# Tuning a nanobody against yeast Hsp42

The target was the small heat shock protein domain of heat shock protein 42 (Hsp42), a chaperone from *Saccharomyces cerevisiae*.

Target sequence: RMDLPFSPEVNVYDTEDTYVVVLALPGANSRAFHIDYHPSSHEMLIKGKIEDRVGIDEKFLKITELKYGAFERTVKFPVLPRIKDEEIKATYNNGLLQIKVPKIVNDTEKPKPKKRIAIE

Starting nanobody (VHH): EVQLVESGGGLVQPGRSLTLSCAASGFTIYRQGMGWYRQAPGKQRELVAAIYRGRTNSADSVKGRFTISRDNAKNSIYLQMNSLRPEDTALYYCAATDERRFTDYWGQGTQVTVSS

Computed backbone of the complex, before any changes:
Amino acid sequence: RMDLPFSPEVNVYDTEDTYVVVLALPGANSRAFHIDYHPSSHEMLIKGKIEDRVGIDEKFLKITELKYGAFERTVKFPVLPRIKDEEIKATYNNGLLQIKVPKIVNDTEKPKPKKRIAIE
Amino acid sequence: EVQLVESGGGLVQPGRSLTLSCAASGFTIYRQGMGWYRQAPGKQRELVAAIYRGRTNSADSVKGRFTISRDNAKNSIYLQMNSLRPEDTALYYCAATDERRFTDYWGQGTQVTVSS
């Protein structure tokens, strides 16, 4: 049988200075999370595994809606604003993987030097 | 429905200047992120200059030589390229970010070739 990864559902929040990516991954092993950002494509790849730790014989299973096994999710970000990829932080608490992706939004266009029109 | 159309590319000698234009239709550029990217043969596409909410930045390789500007009335952005060098040779793309749809739009590109 093929061991194909499932694609977990995701929320992406677009705040003033940060994207926040949230995945519900109950029962996952945080040691096995793999989060990569690819600057050329502006994509984040999130991989890991959720193991079935319930331990009840599968022959008794009647309704199957929970997802287990390997997972992969790609999140594509807009090309602007640019992000601080070296400052990406991830936390895993209460079954939620939360990835904070800081934006580069503080670059300010400087006013052009005034031409001295009144003198010239 | 959204179109970004670049123009102004061509063959120029080193040290000369060139102005690229990008006209947007089906999309209002006001307050949206807009930028110029370039791709030379065999290289990855790279950001050249961008404007986002009145703020600009540019790649270190072009800082001081290239200037991005926006004309909201013409729904257009421009790239003024001064002191052109052979390494600036590339296909130049206009890009726009639609924050509401969390997506980008791209033009087809305009070729800039800097050669004696």

The site combined target strand residues V12, D14, Y19 and F77 with the largely nonpolar loop from P78 to R82 and a stretch around D107. Numbering is sequential along each chain and follows no antibody scheme. All structures and outcomes here were computed, and none came from an experiment.

## 1. G33V/R55I/T56I/T97F

In the starting nanobody, the first incumbent, G33 grazed target L80, R55 rested on V105, and T56 brushed D107 and E109. Binder T97 lay against target P78 and L80, hydrogen bonding to the latter's backbone.

The mutant was predicted to bind far less strongly than the incumbent. No reliable pose emerged, so contacts could not explain the loss.

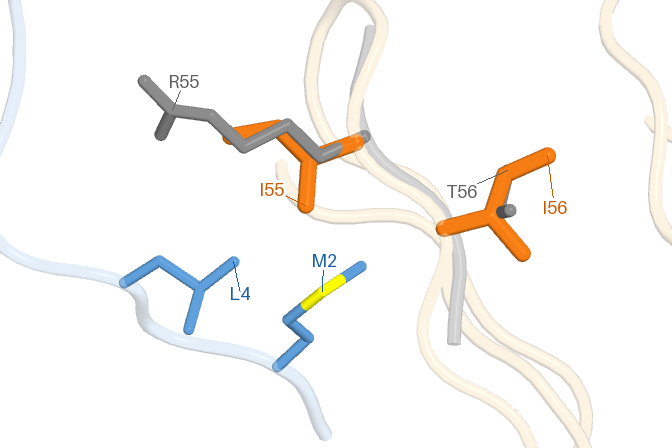
R55I/T56I near target M2 and L4, with the old binder overlaid on the new pose, old side chains gray, new ones orange and target residues blue. In every panel, a dashed line is a polar contact in that particular model; the text follows the consensus of the predictions, so the two can differ.

## 2. Q32N/R55I/T97F/R100V

Binder Q32 in CDR1 and R100 in CDR3 had no lasting partners, whereas R55 met target V105 and T97 met P78 and L80.

Against the incumbent, these mutations were predicted to leave a much poorer binder. Its placement was uncertain, and no single mutation could be blamed.

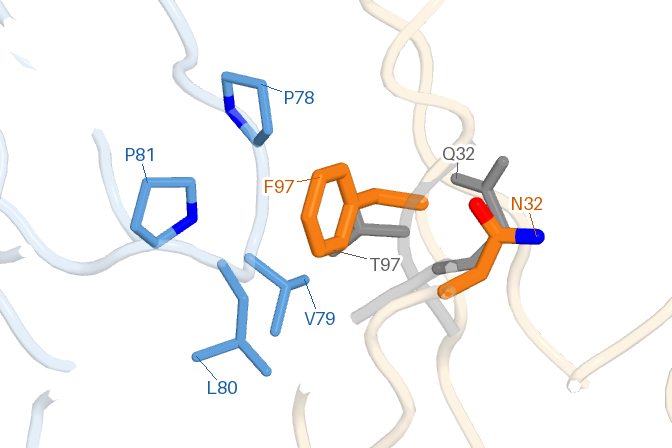
T97F/Q32N with target P78, V79, L80 and P81.

## 3. Q32N/G33V/R55I/T97F

This mutant shortened the unengaged binder Q32, enlarged G33 and T97 beside target L80, and removed the charge of R55 at target V105.

Predicted binding fell sharply. Again there was no dependable pose to interpret.

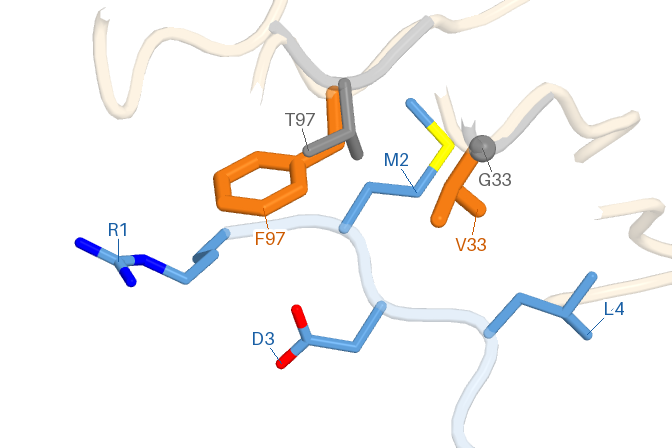
T97F/G33V with target R1, M2, D3 and L4, the old binder overlaid on the new pose.

## 4. Y52M/R55Y/T97V/D104E

Binder Y52 and R55 in CDR2 touched target P81 and V105, respectively. In CDR3, T97 and D104 hydrogen bonded to the target backbone at L80 and V79.

When the mutant was modeled, the complex was greatly destabilized, and the starting design stayed. Valine lacks threonine's hydroxyl and glutamate is longer than aspartate, so those bonds may have suffered, but the pose was too uncertain to tell.

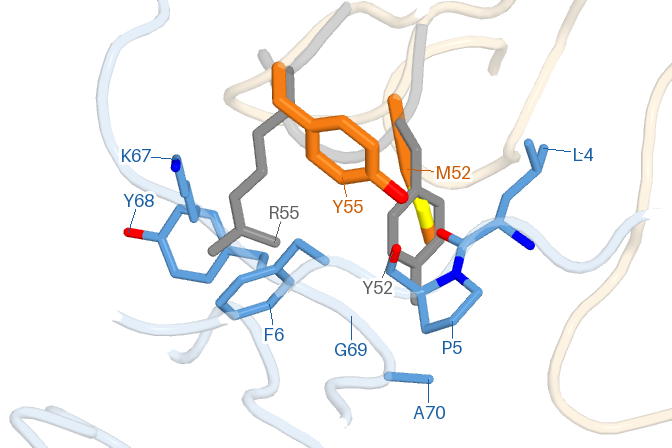
R55Y/Y52M with target L4 to F6 and K67 to A70, the old binder overlaid on the new pose.

## 5. T28S/R55I/T56I/N57L

Binder T28 in CDR1 had no steady partner. In CDR2, R55 lay on target V105, T56 skimmed D107 and E109, and N57 packed against D107 and hydrogen bonded to it.

In the model, this combination appeared to enhance binding, and it became the incumbent. L57 still leaned on target D107 without the hydrogen bond, I55 only grazed V105 and N106, and S28 and I56 held no contacts. A less polar CDR2 may have suited the nearby nonpolar target loop, but the contacts did not explain the gain.

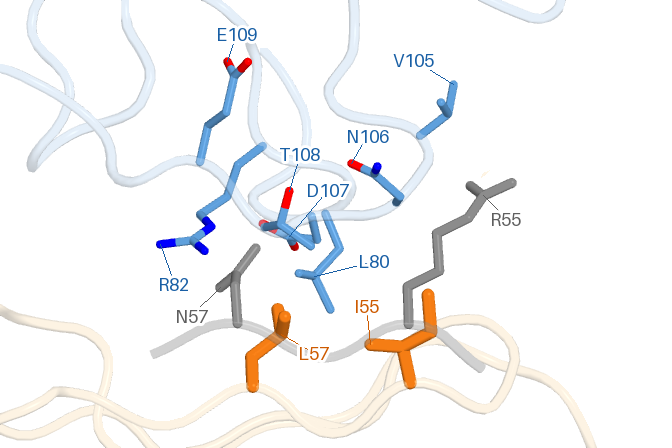
R55I/N57L with target L80, R82 and V105 to E109.

## 6. G33L/I55Q/F102I/D104I

Binder F102 in CDR3 nestled among target V12, D14, Y19, F77 and P78, while D104 touched P78 and bonded to the V79 backbone. G33 lightly met target L80, and I55 brushed V105 and N106.

The mutant was predicted to bind far more weakly than the incumbent and found no convincing pose. Losing the aromatic ring and the backbone hydrogen bond were both plausible causes.

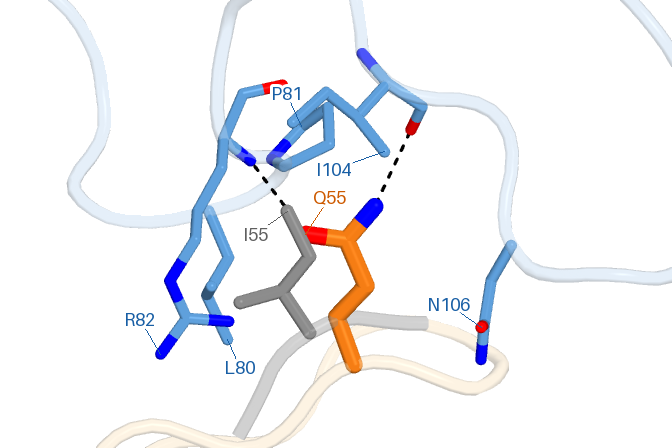
I55Q with target L80, P81, R82, I104 and N106, the old binder overlaid on the new pose.

## 7. I29V/S58Y/D98L/F102L

Of these binder residues, only F102 consistently touched the target, in the patch around Y19 and F77.

The mutations were predicted to make a much poorer binder than the incumbent, with no trustworthy pose. Leucine may have covered that patch less well than a broad, flat ring, although the other mutations could have contributed.

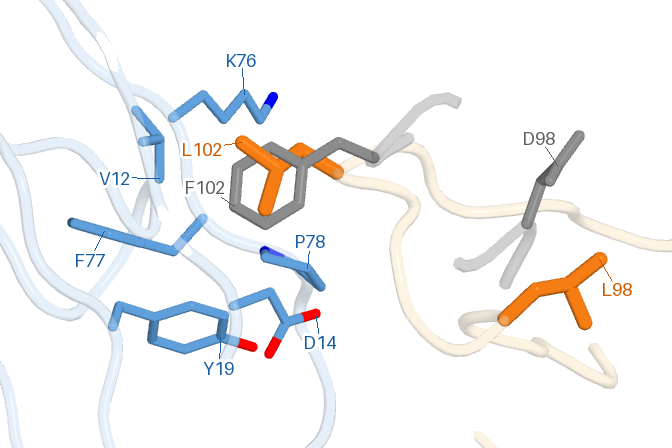
F102L/D98L with target V12, D14, Y19, K76, F77 and P78.

## 8. G33V/T97F/D98L/E99L

Binder G33 in CDR1 grazed target L80. In CDR3, T97 rested on target P78 and L80, E99 just reached D14, and D98 had no regular partner.

Predicted binding rose, and the mutant became the incumbent. In a shifted pose, F97 spread over target K76, F77 and P78, while V33 and L99 also closed on P78. Binder I55 and L57 gained packing on target L80, and D104 formed a salt bridge with K76. Binder Y37, Q44 and D104 lost their packing on target V79, S40 and P78, respectively.

Burying the proline ring among nonpolar side chains probably helped. G33V and T97F had also appeared in mutants 1 and 3, so any benefit seemed to depend on the surrounding sequence.

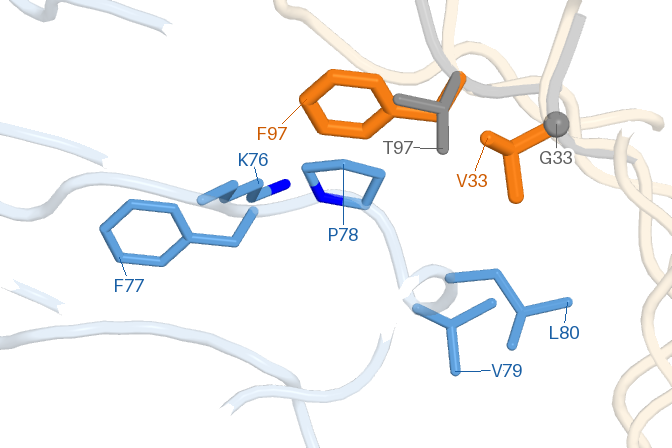
T97F/G33V with target K76 to L80, the old binder overlaid on the new pose.

## 9. I29V/F97T

Binder I29 in CDR1 made no lasting contact, while F97 covered target K76, F77 and P78.

The modeled complex was destabilized, and the incumbent stayed. T97 reached only target P78. Binder V33 moved from P78 to L80, and F102 lost V12 and F77, although I56 gained a backbone hydrogen bond to target T108. The ring at 97 probably supported its neighbors' packing as well as its own.

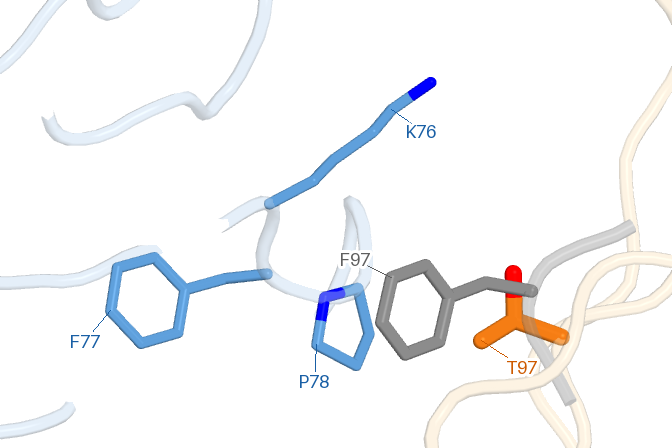
F97T with target K76, F77 and P78.

## 10. I55Q/F97T

Binder I55 lay against target L80 and T108, and F97 spanned K76 to P78.

This pair appeared to impair modeled binding severely. The pose shifted, and Q55 packed along target L80 to R82, hydrogen bonding to R82 and to the backbones of R82 and I104. Binder R53 gained a salt bridge to target D107. However, T97 kept only P78, and binder V33, L57 and F102 lost target P78, R82 and F77, respectively. The new polar contacts apparently did not repay the lost packing.

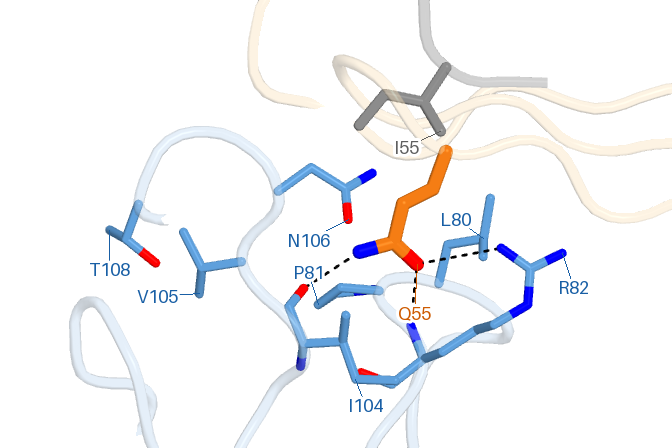
I55Q with target L80 to R82, I104 to N106 and T108.

## 11. I29V/Q32N

Each mutation shortened a binder CDR1 side chain by one carbon, and neither original residue steadily touched the target.

The mutant was predicted to bind slightly more strongly and became the incumbent. Neither new residue engaged the target, leaving the small gain unexplained. The tolerance of I29V here suggested that F97T had caused the loss in mutant 9.

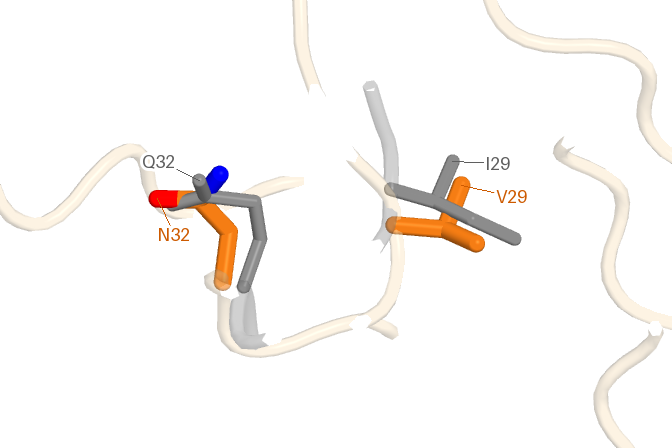
I29V/Q32N, with no target residue near enough to draw.

## 12. I55D/L57E/S58Y/F102W

Binder I55 touched target L80 and T108, L57 touched L80 and R82, and S58 skimmed E109. F102 occupied the patch around target Y19.

Predicted binding was essentially unchanged, so the incumbent was kept. W102 retained the patch and added a hydrogen bond to the target K76 backbone. E57 stayed on target L80 and formed a salt bridge with R82, but D55 only grazed L80 and N106, and Y58 had no steady partner. Gains at 57 and 102 may have offset looser packing at 55.

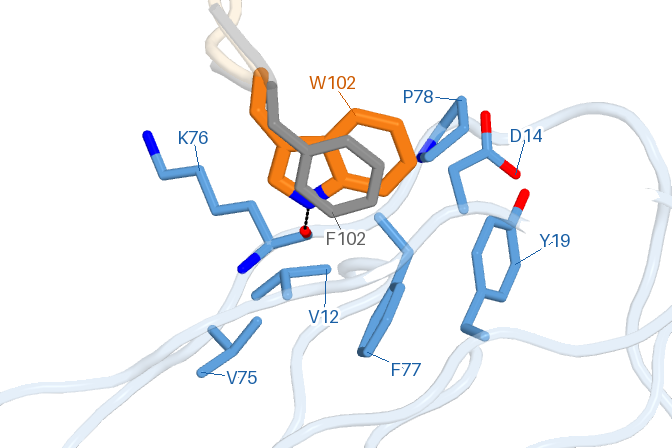
F102W with target V12, D14, Y19 and V75 to P78.

## 13. I55Q/S58Y/F97T/F102L

Binder F97 and F102 shared target F77 and P78, while I55 met L80 and T108, and S58 brushed E109.

Expected binding dropped steeply, and no pose could be assigned with confidence. Removing both rings probably stripped away central packing, although their effects were not isolated.

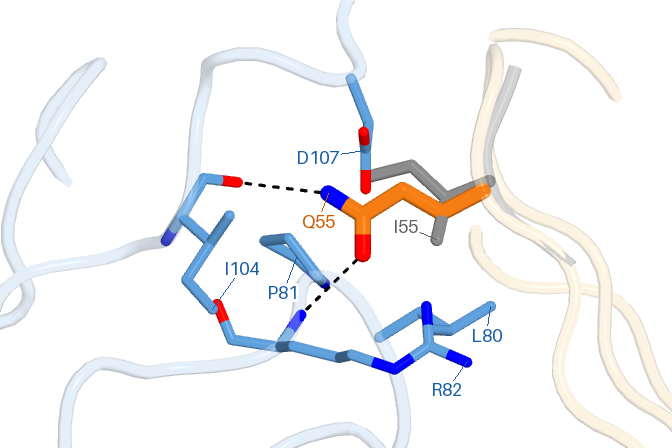
I55Q with target L80, P81, R82, I104 and D107, the old binder overlaid on the new pose.

## 14. A50H/L57V/F97W/F102Y

In CDR2, binder A50 sat on target L80, and L57 on L80 and R82. F97 and F102 both pressed against target F77 and P78.

On modeling, the complex was strongly destabilized and lacked a reliable pose. Larger side chains at 50 and 97 may have crowded the interface. Size alone was a less likely problem at 102, where tryptophan had fitted.

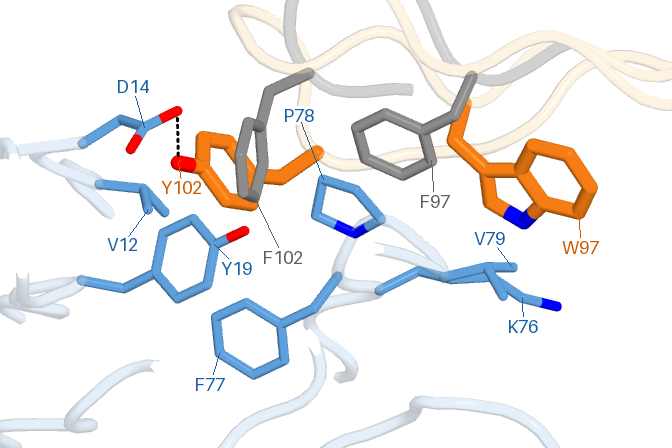
F102Y/F97W with target V12, D14, Y19 and K76 to V79.

## 15. I55E/S58Y/F97T/T103I

Binder I55 contacted target L80 and T108, S58 grazed E109, and F97 covered K76 to P78. T103 in CDR3 had no persistent contact.

These mutations appeared to impair binding in the model, and the incumbent stayed. E55 kept only target L80, T97 kept only P78, and Y58 and I103 were unengaged. Binder Y52 gained target P81 and G54 a backbone hydrogen bond to E109, but V33, L57 and F102 lost P78, R82 and F77, respectively. The recurring pattern again implicated F97T.

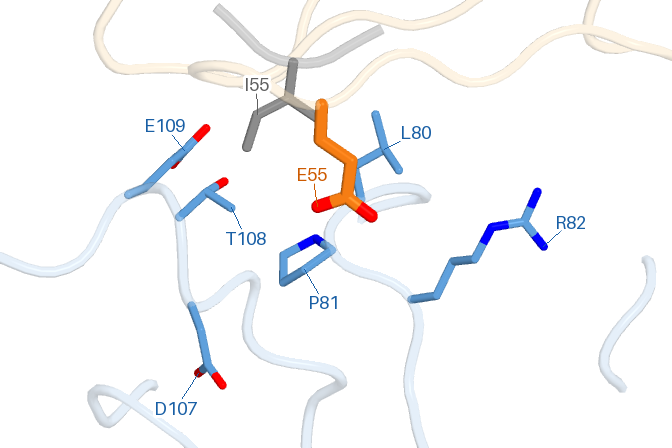
I55E with target L80 to R82 and D107 to E109.

## The resulting design

Mutant 11 was the best overall, carrying T28S/I29V/Q32N/G33V/R55I/T56I/N57L/T97F/D98L/E99L from mutants 5, 8 and 11. It was predicted to bind far better than the start, with moderate confidence in its interface.

Final sequence: EVQLVESGGGLVQPGRSLTLSCAASGFSVYRNVMGWYRQAPGKQRELVAAIYRGIILSADSVKGRFTISRDNAKNSIYLQMNSLRPEDTALYYCAAFLLRRFTDYWGQGTQVTVSS

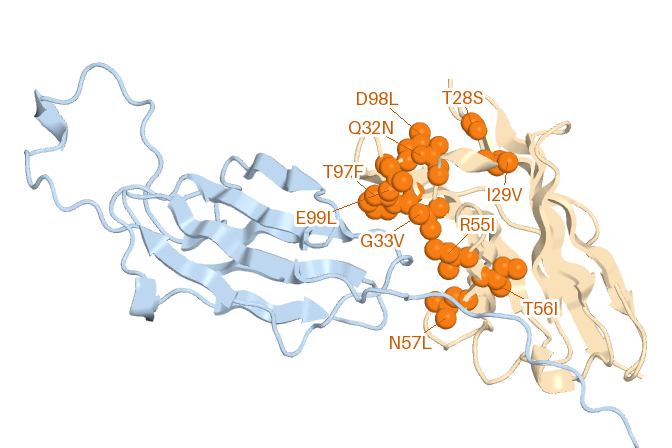
The final complex, with the target pale blue, the binder pale orange and side chains that differ from the start as orange spheres.

## What the target favored

The predictions favored nonpolar packing around target F77, P78 and L80. Binder F97 and F102 carried the center, with the aliphatic V33 and L99 helping to enclose target P78. Position 97 did best as phenylalanine once its surroundings had changed. Position 102 accepted phenylalanine or, in one combination, tryptophan.

Binder A50, Y52, I55 and L57 supplied hydrophobic surface around target L80, although acidic residues at 55 and 57 were tolerated alongside W102. Complementary charges completed the interface, pairing binder D104 with target K76 and framework K63 with target E109.

The predictions argued against returning 97 to threonine or trading central packing for extra hydrogen bonds. More tentatively, since these mutations came only in groups, they disfavored leucine, isoleucine or tyrosine at 102 and further bulk at 50 and 97.